The starting design is a 63-residue minibinder against Cx9C motif-containing protein 4 from Diptera, shown here as a sequence that may be one domain of the protein.

Target: MSSKKSKDPCKVSACRIQTCLKEHKFDETRCYDVLEAMRQCCLKWHQVSLCCSGIKLDRDYLADKEAADREREQQQKKQQQQE

Starting design: PINYDNELSEKLMEILFYIFVGIMKESDSPPEGVDYEVVYYLIQQLEENGKYERAEKLKRLLQ

Modelled complex:
Amino acid sequence: MSSKKSKDPCKVSACRIQTCLKEHKFDETRCYDVLEAMRQCCLKWHQVSLCCSGIKLDRDYLADKEAADREREQQQKKQQQQE
Amino acid sequence: PINYDNELSEKLMEILFYIFVGIMKESDSPPEGVDYEVVYYLIQQLEENGKYERAEKLKRLLQ
């Protein structure tokens, strides 16, 4: 493995987004944590990372994750009450 | 040619598009770090949403 020098410092985070989406059948609401990790990488490296061109640096994905987690929890309780 | 129940939002399509362009423009041989299942689904979603120029760019980069 001679490719130790990555040109894009956020490529690892970008790859984790792909893995998360595939694992969760492209449900982005289950991948806000990896999207936030990518945003944090882009806060540091956006000037040199082409992978960061589509990232909104001022978007707080953790707030989105908390909202999505709360919504899922409420739906599960409603389904359990149907018995 | 992958069947998933969840469509990609327009914002996520933009994020993924630039991720793949960035990875593939960096590569000088097979694109390391590209999951073909994800990129082909993105191409499909781009075409279904009328974004044919971006879909074609990804197809050319994958050759």

All structures and binding changes here are computed predictions, not experimental observations.

Below, target residues are always labelled as such, and unlabelled residues belong to the binder. The binder's first helix lays L12, I15, L16, I19, F20 and I23 across the target, with Y18 beside target S53 and G54. The opening loop and Y41 of the second helix gather around target F26. Between the helices, the backbone of E32, G33 and D35 hydrogen-bonds to target K11 and Q18. Each variant is built on and compared with the template, the best design so far.

## Variant 1: I23W

With I23W, predicted affinity falls, and the template stays. On the first helix, isoleucine touches target K11, while tryptophan also reaches target A14, C15 and Q18. E37 and V38 gain contacts with target K22, but I15 loses target L35. The bulky ring may shift how the helix sits.

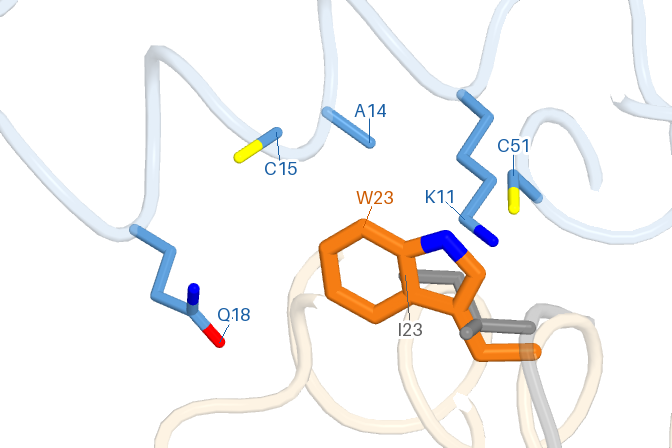
I23W, with the old side chain in gray, the new one in orange, and target K11, A14, C15, Q18 and C51 in blue. Each close-up shows one of several predicted models, with close polar atoms joined by dashes; only those that persist from model to model count as bonds in the text.

## Variant 2: F20L+D35E

F20L+D35E leaves predicted affinity about the same and is not kept. Leucine on the first helix meets target Q18 as phenylalanine does. In the connecting loop, glutamate preserves the backbone hydrogen bond to target Q18 and the salt bridge to target K22, though it no longer rests against that lysine. Both swaps seem to conserve the main interactions.

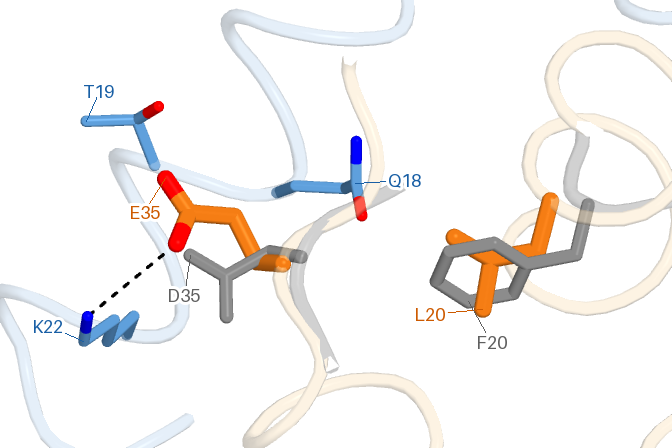
F20L+D35E beside target Q18, T19 and K22.

## Variant 3: E32D

The calculation is indifferent to E32D, so the template is unchanged. This loop position keeps its backbone hydrogen bond to target K11, and the shorter acid adds a salt bridge to it. Exposed ion pairs often gain little over contact with water, which may apply here.

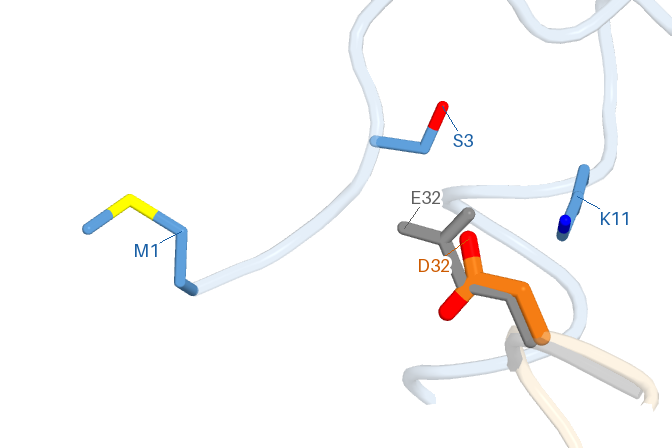
E32D with target M1, S3 and K11.

## Variant 4: N6H+Y40L

N6H+Y40L is expected to bind much like the template and is set aside. In the opening loop, histidine stays against target F26 and D27 but lacks asparagine's hydrogen bond to the backbone of target K25. Position 40, on the second helix, has no lasting target contact with either side chain. The lost bond appears dispensable in this pairing.

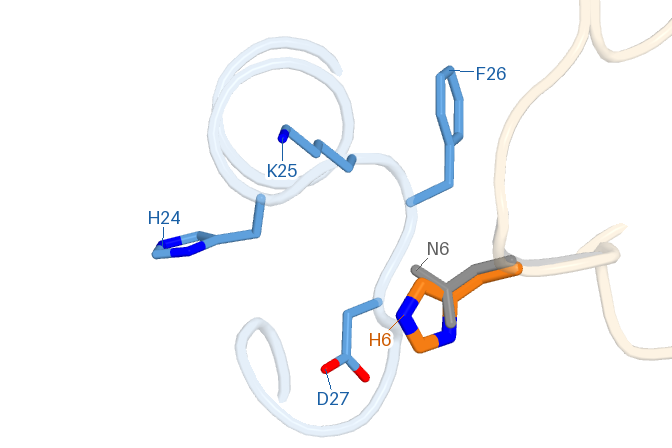
N6H next to target H24, K25, F26 and D27.

## Variant 5: G33L+E37F

G33L+E37F is disfavored by the calculation and dropped. Leucine in the connecting loop adds contacts with target K11 and C15, while phenylalanine on the second helix lies against target K22 as glutamate does. However, E32 loses its backbone hydrogen bond to target K11, and D35 no longer nestles against target Q18. Replacing a flexible glycine may distort the loop, although removing an acid beside a lysine could also contribute.

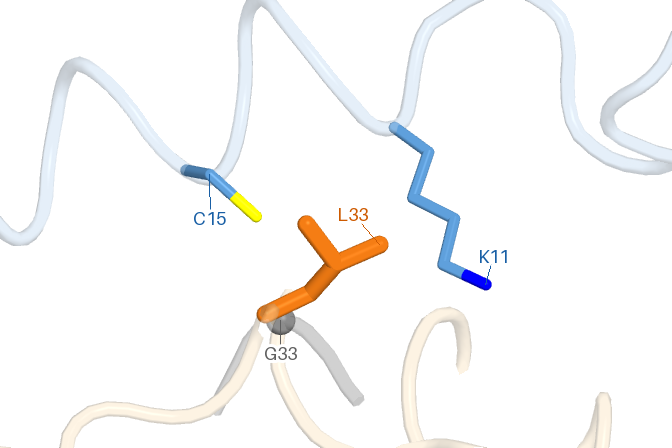
G33L with target K11 and C15.

## Variant 6: K11E

Predicted affinity rises with K11E, which becomes the template. The binder's lysine, on the first helix, puts a positive charge near target R59. Glutamate instead lies against that arginine, forms a salt bridge with it and hydrogen-bonds to target Y61. Turning repulsion into attraction apparently outweighs the new proximity to a like charge, target E28.

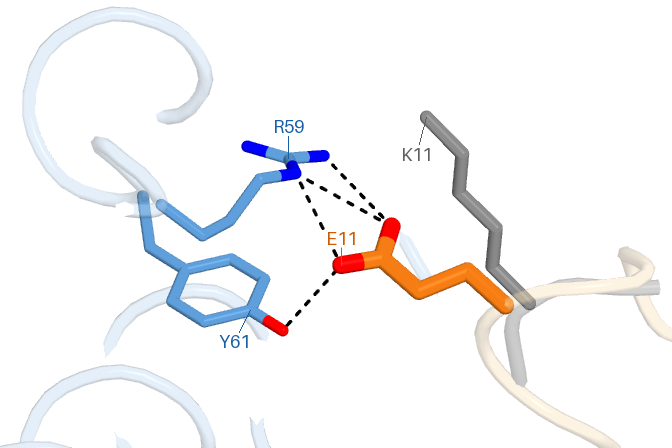
Binder swap K11E with target R59 and Y61.

## Variant 7: Y18N+V38R

Y18N+V38R is expected to be a much weaker binder and is discarded. Asparagine keeps tyrosine's contacts with target S53 and G54. On the second helix, valine touches target Q18 and F26, whereas arginine retains only the former. E32, G33 and D35 all lose their backbone hydrogen bonds to the target. A long, charged side chain at 38 may dislodge the loop, but the effects of the swaps cannot be separated.

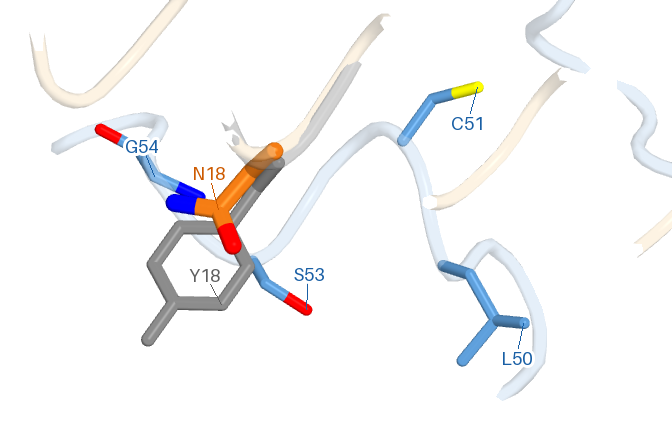
Y18N near target L50, C51, S53 and G54.

## Variant 8: E14R

Predicted affinity holds steady with E14R, which is not adopted. Glutamate on the first helix only grazes target G54, while arginine settles against it and hydrogen-bonds to its backbone. The new positive charge also sits near target K56, so gain and repulsion may cancel.

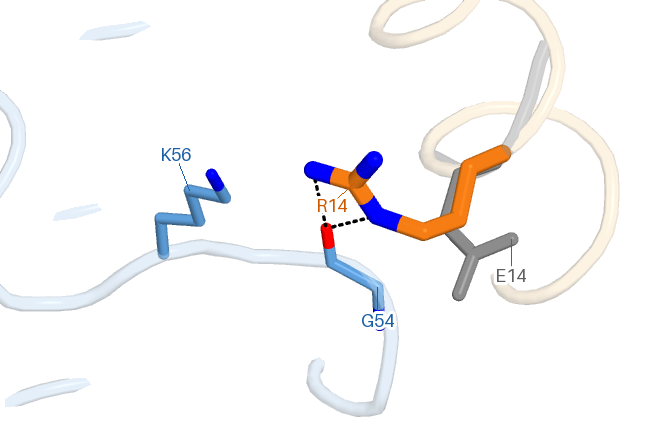
E14R alongside target G54 and K56.

## Variant 9: Y18T+Y41M

For Y18T+Y41M, predicted affinity is lower, and neither swap is kept. Threonine gains a hydrogen bond to the backbone of target G54 but gives up target S53. Methionine still touches target F26, yet N6 loses both that ring and its bond to target K25. Less coverage at either site could be responsible, since both lose an aromatic side chain.

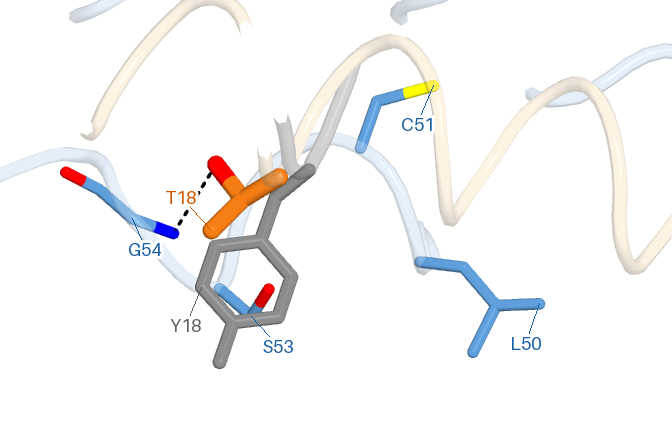
Y18T with target L50, C51, S53 and G54.

## Variant 10: E26Q

E26Q makes no appreciable difference to the prediction, and the template stands. Near the end of the first helix, glutamate forms a salt bridge with target K11 and hydrogen-bonds to the backbone of target K7 and D8. Glutamine engages only target D8. This suggests that the charge at 26 contributes little.

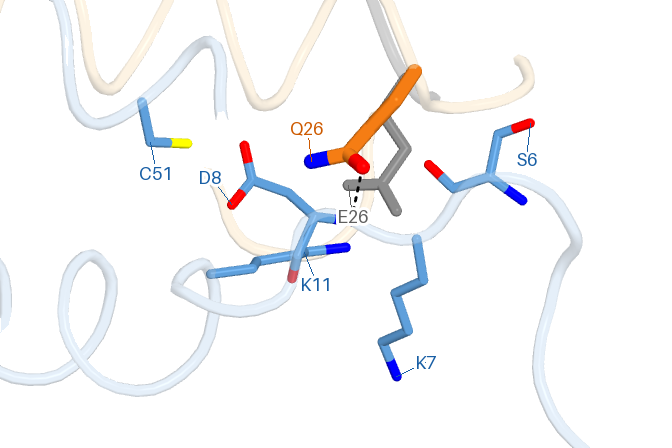
E26Q among target S6, K7, D8, K11 and C51.

## Variant 11: E11V+G22A

The calculation disfavors E11V+G22A, so it is not carried forward. Valine hardly reaches target R59 and Y61, forfeiting the salt bridge and hydrogen bond. Further along the first helix, alanine meets target L50 and C51 more fully than glycine does, while Y4 loses target K25 and F26. Given variant 6, losing glutamate is a likely cause, though G22A is not tested alone.

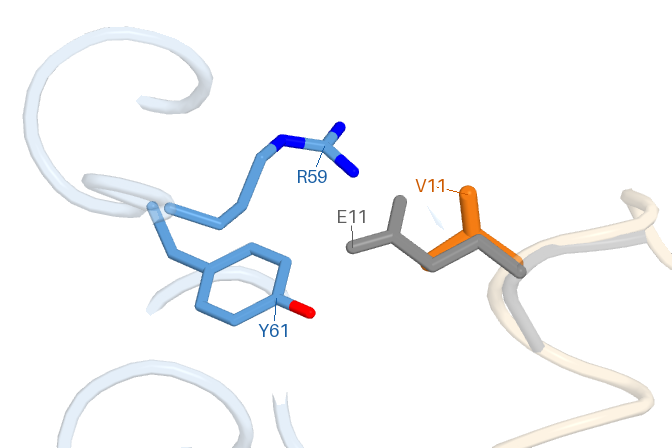
E11V beside target R59 and Y61.

## Variant 12: Y40R

With Y40R, predicted affinity is essentially level, and the template keeps its tyrosine. Neither side chain makes a persistent contact with the target, which probably explains why this second-helix position tolerates such different chemistry.

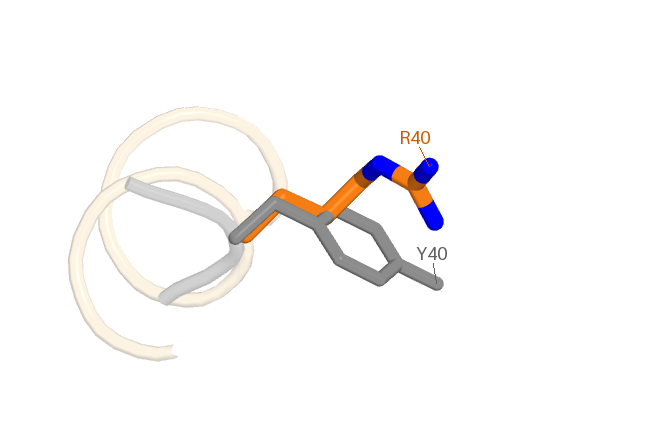
Y40R, with no target residue near enough to be drawn.

## Variant 13: L12Y

L12Y is neither favored nor disfavored by the calculation, and leucine stays. Tyrosine retains this first-helix position's contacts with target L21 and E28, reaches target L35 and hydrogen-bonds to the backbone of target E28. Elsewhere, S9 gains a backbone bond to target E28, while N6 and E26 lose close packing with target D27 and K7, respectively. These changes may offset each other.

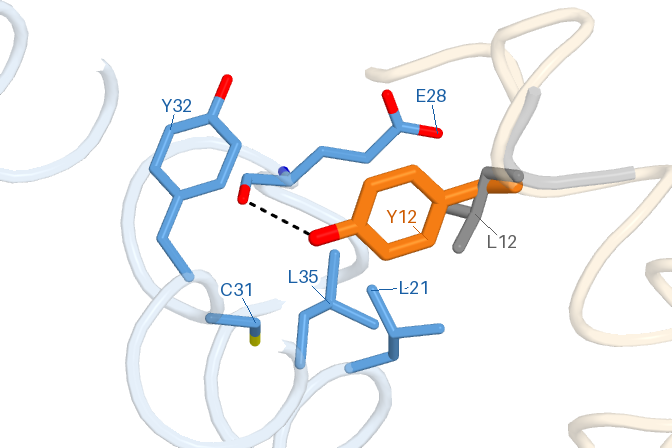
L12Y amid target L21, E28, C31, Y32 and L35.

## Variant 14: K25E+Y41L

Predicted affinity falls with K25E+Y41L, leaving the template as it is. The binder's K25, on the first helix, only brushes target L50, and glutamate finds no stable partner. Leucine keeps tyrosine's contact with target F26, but Y4 slips from target K25, and N6 from target F26 and D27. As in variant 9, replacing Y41 accompanies a looser opening loop, suggesting that its ring supports that region. The charge reversal may matter too.

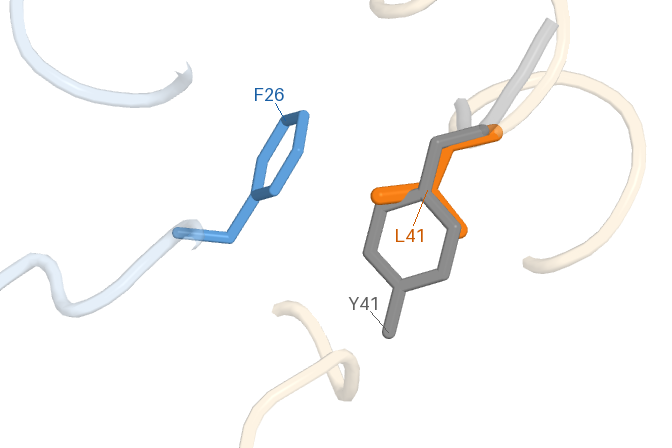
Y41L next to target F26.

## Variant 15: P1Q+Y18H

P1Q+Y18H is expected to be a stronger binder and becomes the template. Neither proline nor glutamine at the N terminus holds a target contact. Histidine lies against target S53 and G54, just as tyrosine does, so the contacts do not explain the gain. A smaller polar ring may suit this surface, but neither swap is isolated.

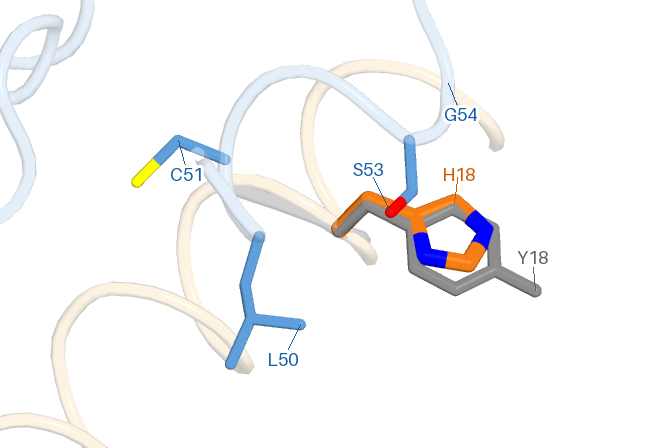
Y18H beside target L50, C51, S53 and G54.

## Variant 16: D35E

D35E leaves predicted affinity about where it is and is not retained. Glutamate keeps the loop's backbone bond to target Q18 and the salt bridge to target K22, trading close packing with that lysine for a hydrogen bond to target T19. In line with variant 2, either acid seems to serve.

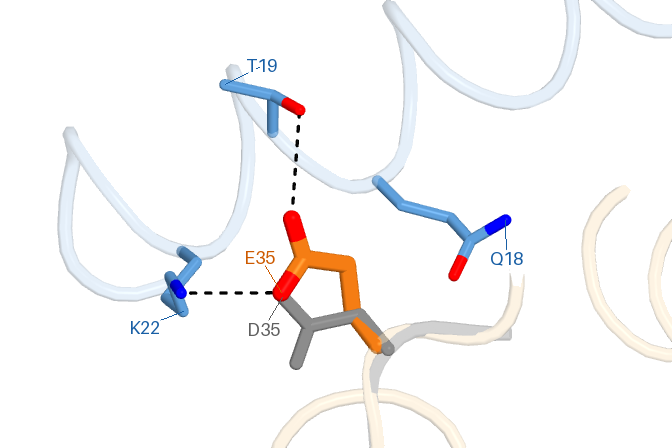
D35E with target Q18, T19 and K22.

## The final design

The best design is variant 15, which carries P1Q+K11E+Y18H. Its predicted affinity is far higher than that of the starting design, and its interface is modelled with confidence.

Final design: QINYDNELSEELMEILFHIFVGIMKESDSPPEGVDYEVVYYLIQQLEENGKYERAEKLKRLLQ

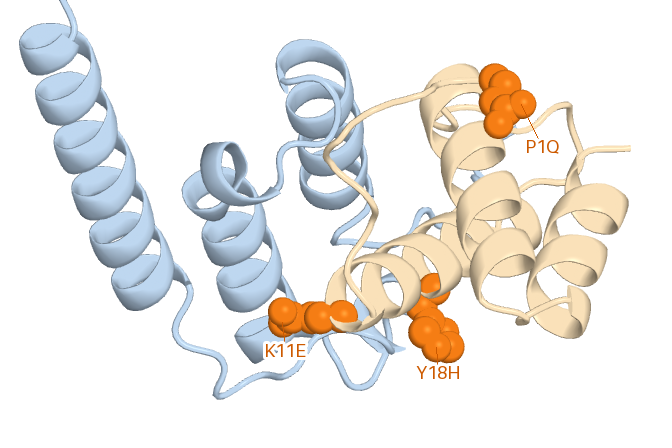
The whole final complex, with the target in pale blue, the binder in pale orange and the side chains changed by P1Q+K11E+Y18H as orange spheres.

## What the target wants

The predictions favor a first helix with a hydrophobic face: L12 and L16 against target L21, I15 against target L35 and I55, and I19 against target A14. Tyrosine at 12 and leucine at 20 are tolerated, but tryptophan at 23 is disfavored despite its added contacts. The clearest preference is for glutamate at binder position 11, facing target R59 and Y61. At 18, histidine appears in a favored pair of swaps, and asparagine and threonine in disfavored pairs, tentatively pointing to a ring beside target S53 and G54.

The favored designs also keep the connecting loop's backbone bonded to target K11 and Q18, with glycine at 33 and an acid at 35 for target K22. They surround target F26 with Y4, N6, L8, a compact V38 and an aromatic Y41. On the evidence of paired swaps, the predictions argue against bulk at 33, a long charged side chain at 38 and loss of the ring at 41. They show little preference among the side chains tried at 14, 26, 32 and 40.